# Mutational analysis of a nanobody designed against a DUF1934 domain-containing protein

The target is a DUF1934 domain-containing protein from *Bombilactobacillus*.

Target sequence: MAILIDIEGVILTERQAQKVQVQLAIQTRQNGQQDNYGVTEIGQAVKIGPQLYLRYQETAGEQEVKVLFKIAADNLLTIKRSVKNQSPTKLVFSRLQDQIINYPTDYGDLILITHTKKMRLLIAQAPLLGKIDLEYSLRSPNGLIGDYNLRLLFKS

Starting nanobody, numbered sequentially along the chain: EVQLVESGGGLVQPGGSLRLSCAASGFTISNYDMAWFRQAPGKEREFVAESLASGGLAYGASVVGRFTMSRDDSKNTVYLQMNSLRAEDTAVYYCAADDDSVDDLPIDYWGQGTLVTVSS

Backbone model:
């Protein structure tokens, strides 16, 4: 076993960032309308402790959007989107239970609830390959915001 | 040198409360997403709570309403207030720091953990 523990309280883990191609497709249904979005980008995947991180950038018009997928074990998926000079948005998804996130805003707290209908996370090593199939709803205390079908493939 | 040191764990009866602390040194937590994870014997490490550098908070549904995460940037410390504790909350609790800059390799710092035992 090659796990090293630093006496200063930091657990050292092996990290190996790998260049990957990312293919993302999202189907969105809101207010009776369906939209489709898709991108193919080059990104990086790396394992840090028990978590797998997948990072890439999207170009939306003149803005770059940094995107992070974080997989903690086989039951939790986090998606973070960051635009320069704006607060990041983050959604958390669990196969086991709803997730509640509270965003403070100028107009009071925004509470978002993710409800995961389907989550399939398939990760293979050597070579690194991953598939994410996520069906979810997004709700506020006032009701349904939308339904989403997200599919992502990444490979080295 | 970077260090995360958890404290405040111990033995508590069901229904009781504990407050965990995680003091950071070697970096400033104000720019990091800070998180608590836990791992019970024989189980996978599980997400508990996260405080975003931008001010957002996230919880697993199993702890929402019972646990509250906070940060004090002036003390470079995050906290987990655990109320209404249950036997299934028994675990080693870990503090973690996460910097997800796209220009660098991800930074993932972890503490050594603090044991919480909830025993009737």
């Amino acid at each position: 076993m090659a796990i090293l523990i630093d006496i200063e309280g930091v657990i050292l883990t092996e990290r190996q960032a790998q260049k990957v191609q990312v293919q993302l497709a999202i189907q969105t249904r809101q207010n009776g309308q369906q939209d489709n979005y898709g991108v193919t980008e080059i990104g990086q995947a790396v394992k840090i402790g028990p978590q797998l991180y997948l990072r890439y950038q999207e170009t939306a018009g003149e803005q770059e959007v940094k995107v992070l997928f974080k997989i903690a074990a086989d039951n939790l998926l986090t998606i973070k989107r960051s635009v320069k000079n704006q607060s990041p948005t983050k959604l958390v998804f669990s196969r086991l239970q709803d997730q509640i996130i509270n965003y403070p805003t100028d107009y009071g707290d925004l509470i978002l609830i993710t409800h995961t209908k389907k989550m399939r996370l398939l990760i293979a090593q050597a070579p690194l390959l991953g598939k994410i199939d996520l069906e979810y709803s997004l709700r506020s205390p006032n009701g349904l915001i939308g339904d989403y079908n997200l599919r992502l493939l990444f490979k080295s | 040198e970077v260090q995360l040191v958890e404290s405040g764990g111990g033995l508590v009866q069901p229904g009781g409360s504990l407050r965990l602390s995680c003091a950071a040194s070697g970096f400033t937590i104000s720019n990091y997403d800070m998180a608590w994870f836990r791992q019970a014997p024989g189980k996978e490490r599980e997400f508990v709570a996260e405080s975003l550098a931008s001010g957002g908070l996230a919880y697993g549904a199993s702890v929402v309403g019972r646990f509250t995460m906070s940060r004090d940037d002036s003390k470079n410390t995050v906290y987990l207030q655990m109320n209404s504790l249950r036997a299934e909350d028994t675990a080693v609790y870990y503090c973690a720091a996460d910097d997800d800059s796209v220009d660098d390799l991800p930074i993932d710092y972890w503490g050594q953990g603090t044991l919480v035992t909830v025993s009737s």

Every structure and binding outcome here is a prediction, and none has been measured.

## 1. Mutant D33Y/D103E/L105A/Y109F

As a result of D33Y, D103E, L105A and Y109F, predicted affinity falls, and the starting design remains the incumbent. The mutant cannot be placed reliably on the target. Three of these positions had little or no contact, but Asp33 in CDR1 formed salt bridges with target Lys80 and Lys90. Losing its charge is a plausible, though unisolated, cause.

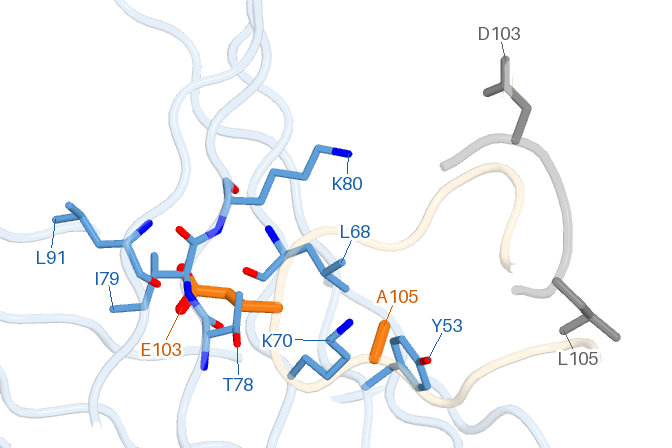
L105A and D103E, overlaid on the earlier pose near target Tyr53, Lys70 and Lys80, with old side chains gray, new ones orange and target residues blue. In every panel, a dashed line is a polar contact in that particular model; some don't hold up in repeat predictions, and the text doesn't count them.

## 2. Mutant L52V/L57I/A58L/P106W

The calculations indicate that L52V, L57I, A58L and P106W disfavor complex formation, and they are dropped. In the incumbent's CDR2, Leu52 packs against target Lys90, Ala58 meets target Ile101, and residue 57 pairs its backbone with target Asn102. Pro106 in CDR3 grazes target Arg15 and Ile48. No dependable pose emerges to show which change matters.

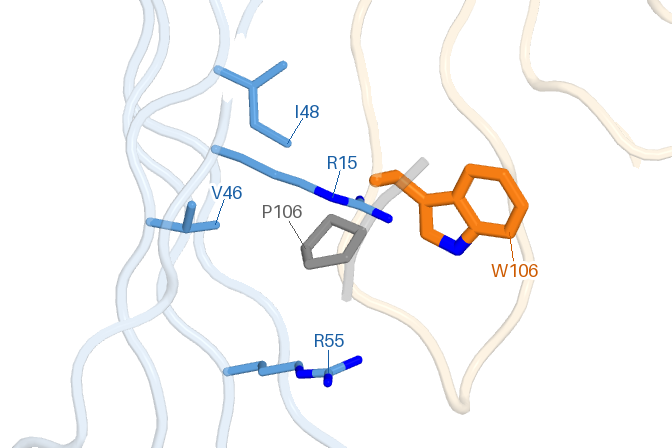
P106W beside target Arg15, Val46, Ile48 and Arg55.

## 3. Mutant D33L/L57P

With D33L and L57P, modelled binding gets worse, so neither is kept. The pose is again uncertain. Leucine cannot replace the salt bridges of Asp33, and proline lacks an amide hydrogen, which could compromise backbone pairing with target Asn102.

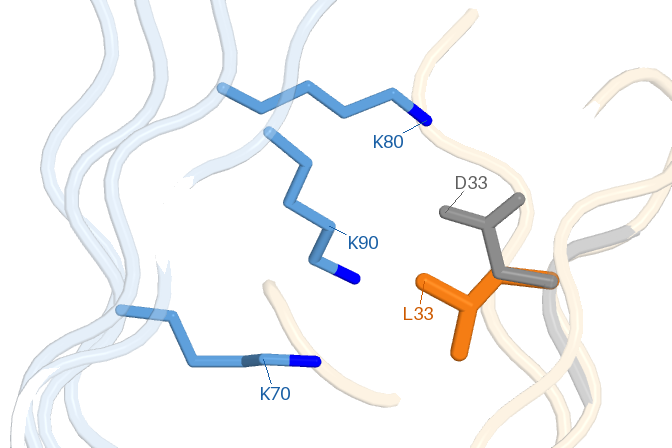
D33L, overlaid on the earlier pose near target Lys70, Lys80 and Lys90.

## 4. Mutant L52W/Y59F

L52W and Y59F bring a large gain in predicted affinity, and this mutant becomes the incumbent. Where Leu52 packed only against target Lys90, tryptophan also reaches Ile101 and Tyr103, a surface suited to a broad aromatic ring. Phe59 keeps the backbone hydrogen bond that tyrosine made with target Ile100. The added packing is the likelier explanation, although the two mutations are not tested separately.

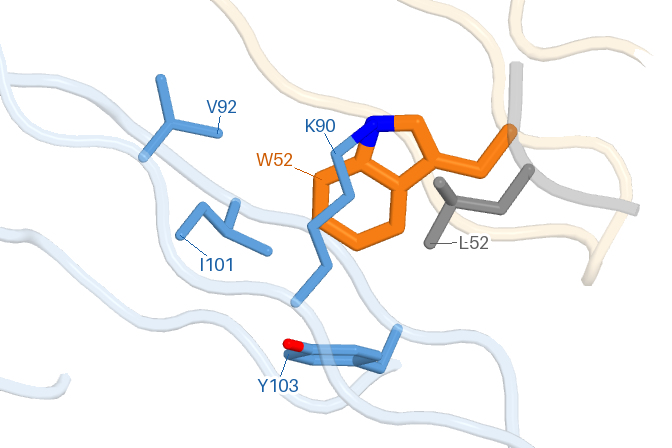
L52W with target Lys90, Val92, Ile101 and Tyr103.

## 5. Mutant L57S

The calculations indicate that L57S strongly favors complex formation, and it joins the incumbent. Serine makes the same backbone hydrogen bond to target Asn102 as leucine, so the contacts do not explain the gain. A small polar side chain may simply suit a position where leucine found no packing partner.

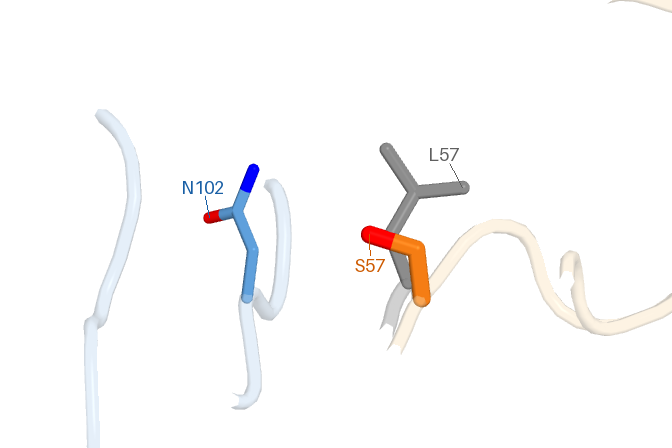
L57S next to target Asn102.

## 6. Mutant G56Y/F59K

When it comes to G56Y and F59K, predicted binding weakens, and the incumbent stands. Gly56 only skimmed the target, whereas tyrosine hydrogen-bonds to the backbone of target Pro88 and lies against Tyr103 and Pro104. Lys59 retains the backbone bond to target Ile100. Although binder Ala58 gains contact with target Ile101, binder Trp52 loses it, and binder Ser54 leaves target Pro88. The new bulk may displace useful CDR2 packing.

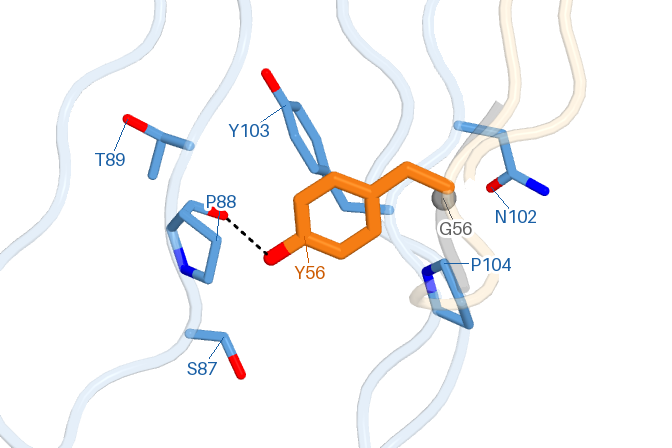
G56Y among target Pro88, Asn102, Tyr103 and Pro104.

## 7. Mutant S54T/G56N/D98Q/S101I

As a result of S54T, G56N, D98Q and S101I, much predicted affinity is lost, and all four are discarded. Asn56 gains packing on target Tyr103 and Pro104, but Thr54 loosens the contact with target Pro88, and Ile101 in CDR3 has no steady partner. Most suggestively, neutral Gln98 forfeits the aspartate's salt bridge to target Lys70 and its hydrogen bond to Tyr53.

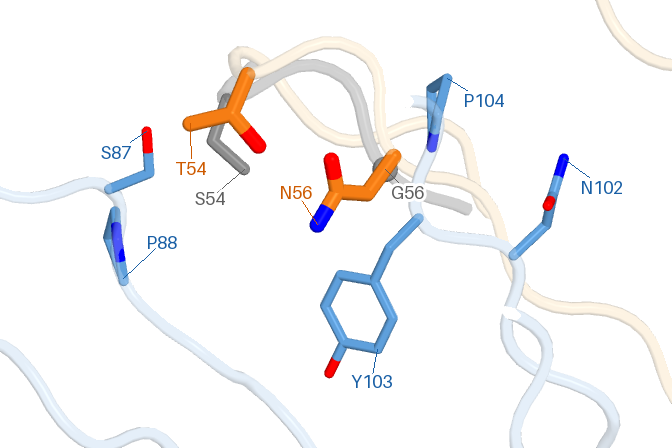
G56N and S54T near target Ser87, Pro88, Tyr103 and Pro104.

## 8. Mutant F59V/L105D

The calculations find F59V and L105D roughly neutral toward complex formation, leaving the incumbent unchanged. Val59 preserves the backbone bond to target Ile100 and adds packing there. Asp105 turns a marginal contact into a salt bridge with target Arg55. The cost of stripping water from these charges may offset their attraction.

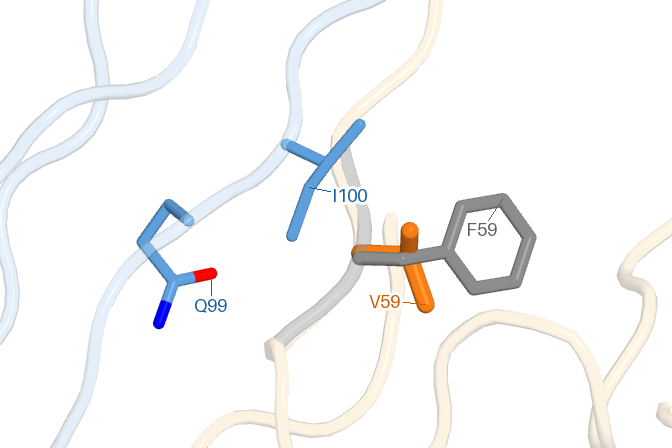
F59V beside target Gln99 and Ile100.

## 9. Mutant G55W/S57I

With G55W and S57I, modelled binding gets far worse, and neither is retained. Trp55 covers target Ser87, Pro88 and Tyr103, while binder Ser54 loses its packing on Pro88. Ile57 still pairs with target Asn102 but restores a hydrophobic side chain where serine outperformed leucine. That reversal, the loss of a flexible glycine, or both could be responsible.

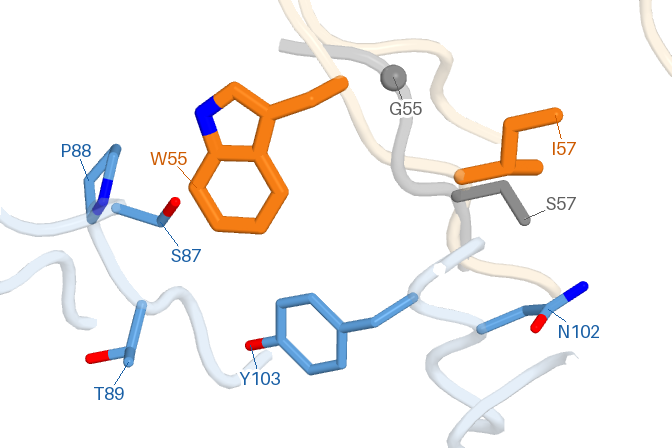
G55W and S57I with target Ser87, Pro88, Asn102 and Tyr103.

## 10. Mutant I107F/D108Q

I107F and D108Q cause a large loss of predicted affinity and are set aside. In the incumbent's CDR3, Ile107 just brushes target Arg15, and Asp108 hydrogen-bonds to target Gln51. The mutant has no trustworthy pose, so the cause remains unclear.

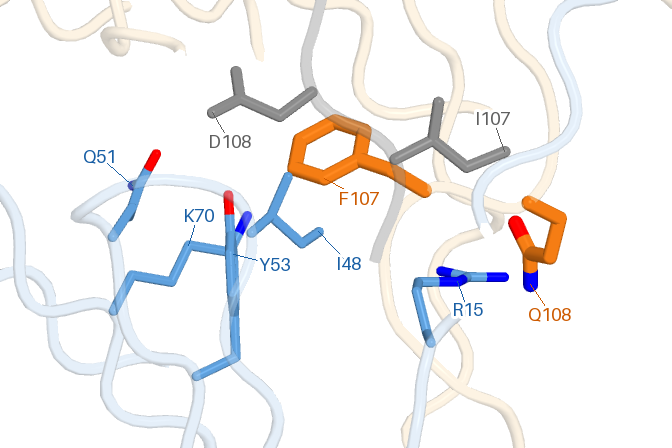
I107F and D108Q near target Arg15, Ile48, Gln51 and Tyr53.

## 11. Mutant G55M/G56L/L105Q/P106Y

The calculations indicate that G55M, G56L, L105Q and P106Y strongly disfavor complex formation, and the incumbent is retained. No convincing arrangement is found. Both CDR2 glycines are replaced, as is Pro106, which packed against target Ile48 and Tyr53 and made a backbone hydrogen bond to Arg15. These residues may help shape their loops, while Leu105 made only light contacts.

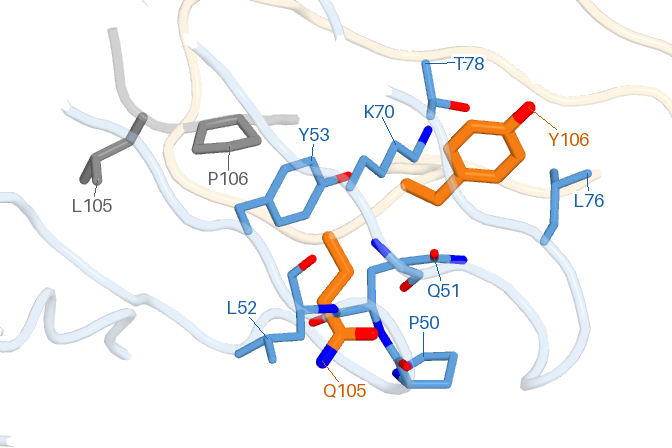
P106Y and L105Q, overlaid on the earlier pose near target Pro50, Gln51, Tyr53 and Leu76.

## 12. Mutant S54K

In the case of S54K, predicted binding stays about where it was, and serine is kept. Lysine rests on target Pro88 just as serine did and gains no charged partner, which suggests a tolerant position.

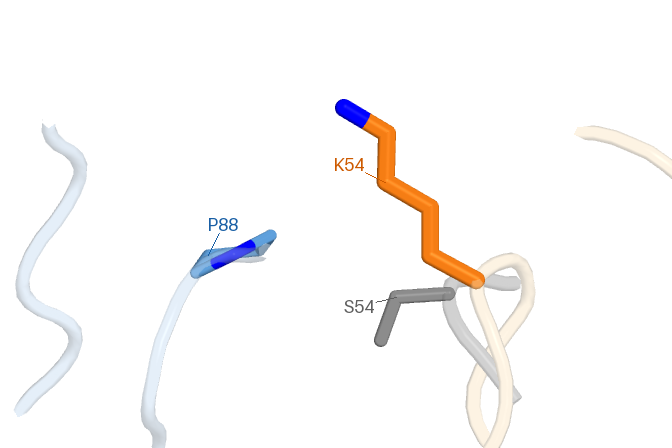
S54K next to target Pro88.

## 13. Mutant V102F

As a result of V102F, predicted affinity is neither clearly gained nor lost, and the incumbent stands. Valine packed against target Lys66 and Leu68. The larger ring spreads over target Arg55, Tyr56, Gln57 and Lys66, and the backbone bond to Arg55 persists. Binder Ser101 also bonds to Arg55, but binder Asp100 loses its salt bridge with target Lys80, perhaps cancelling the benefit.

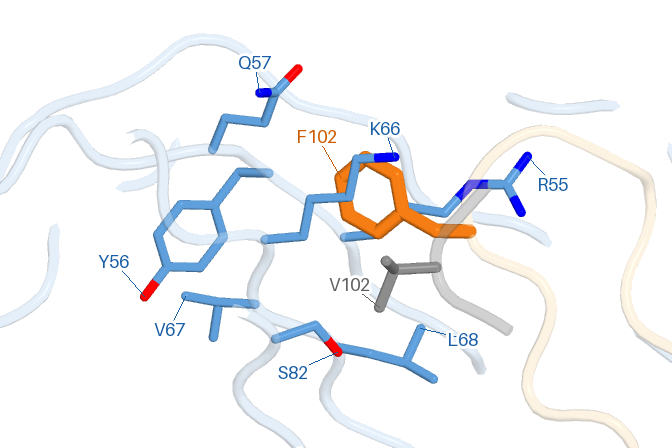
V102F among target Arg55, Tyr56, Gln57, Lys66 and Leu68.

## 14. Mutant S54E/V102F/D104R/D108F

The calculations indicate that S54E, V102F, D104R and D108F together favor complex formation, and all four enter the incumbent. Glu54 still meets target Pro88, and Arg104 keeps the backbone bond to target Arg55. Phe102 again covers target Arg55 to Gln57 and Lys66. Phe108 exchanges a hydrogen bond to target Gln51 for packing on Pro50 and Gln51.

Elsewhere, binder Ala58, Asp98 and Asp100 gain packing on target Val92, Lys70 and Tyr53, respectively, while binder Glu50 loses its salt bridge to target Lys90. Because V102F alone was neutral, the gain probably depends on its companions, though none can be credited individually.

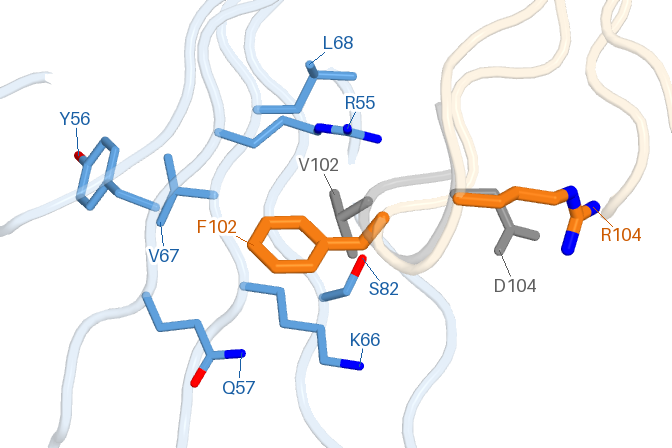
V102F and D104R with target Arg55, Tyr56, Gln57 and Lys66.

## 15. Mutant F59V/F102Y

With F59V and F102Y, modelled binding is essentially unchanged, and neither is adopted. Val59 again keeps its backbone bond and packs against target Ile100. Tyr102 covers the same surface as phenylalanine and adds a backbone bond to target Arg55, without evident benefit.

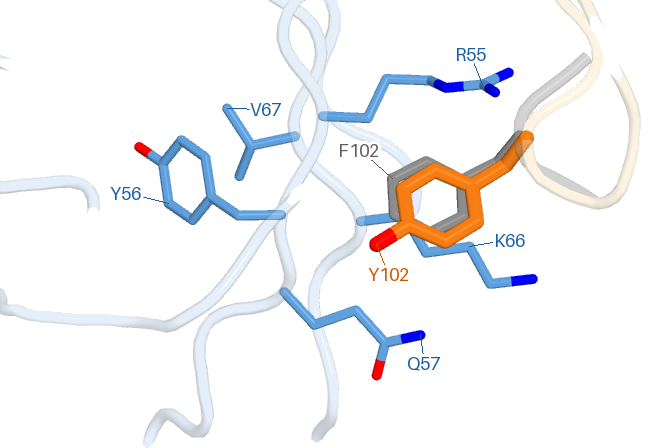
F102Y beside target Arg55, Tyr56, Gln57 and Lys66.

## 16. Mutant F102R

F102R leaves predicted affinity about level, and the incumbent stands. Arginine gives up the ring's packing but makes a backbone bond to target Arg55, while binder Asp98 gains a hydrogen bond to target Gln51. Aromatic packing at position 102 therefore appears dispensable.

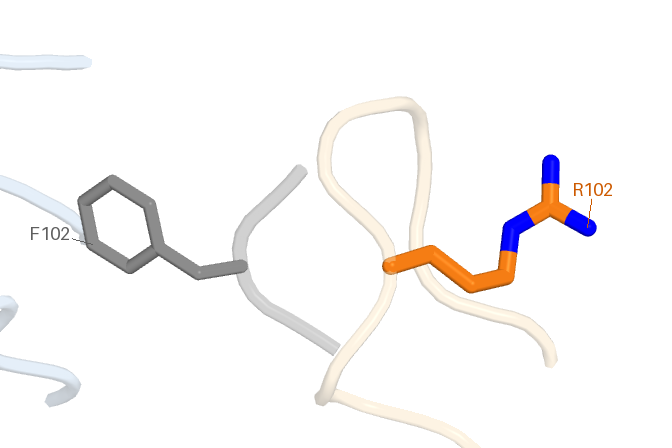
F102R, with the earlier binder overlaid on the new pose and no target residue near enough to draw.

## The final design and the target's preferences

The best design is mutant 14, carrying L52W, S54E, L57S, Y59F, V102F, D104R and D108F. It has a confidently modelled interface and is predicted to bind far better than the starting nanobody.

Final sequence: EVQLVESGGGLVQPGGSLRLSCAASGFTISNYDMAWFRQAPGKEREFVAESWAEGGSAFGASVVGRFTMSRDDSKNTVYLQMNSLRAEDTAVYYCAADDDSFDRLPIFYWGQGTLVTVSS

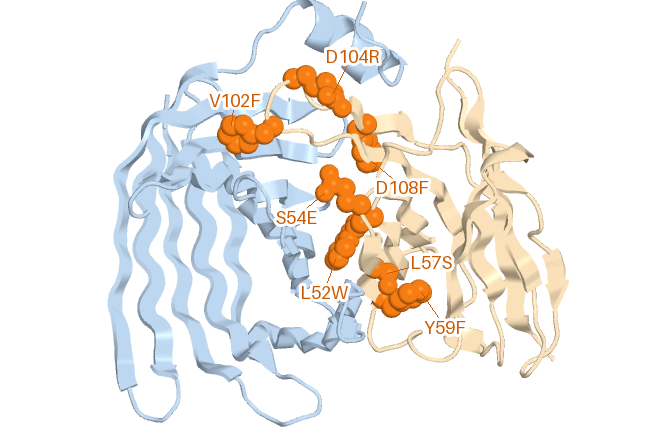
The final complex, with the target pale blue, the binder pale orange and side chains that differ from the start as orange spheres.

The predictions favor a CDR2 that pairs its backbone, at positions 57 and 59, with target Asn102 and Ile100. They prefer serine to leucine at 57, and tryptophan at 52, introduced with Phe59, to cover target Lys90, Ile101 and Tyr103. They also support keeping binder Asp33, Asp98 and Asp100 opposite the basic cluster of target Lys70, Lys80 and Lys90.

In CDR3, the favored design sets nonpolar Leu105, Pro106 and Phe108 against the target surface formed by Val46, Ile48, Pro50, Gln51 and Tyr53. The unmutated framework contributes too, with Phe37 and Phe47 on target Leu76 and Glu44 paired with target Arg95. Binder positions 54 and 102 accept varied side chains, and valine appears able to replace phenylalanine at 59.

The predictions argue against neutralizing binder Asp33 or Asp98, enlarging Gly55 or Gly56, and replacing Pro106 with an aromatic residue, although each was tested only alongside other mutations. Additional contacts often bring no predicted gain, particularly when existing packing or salt bridges are lost.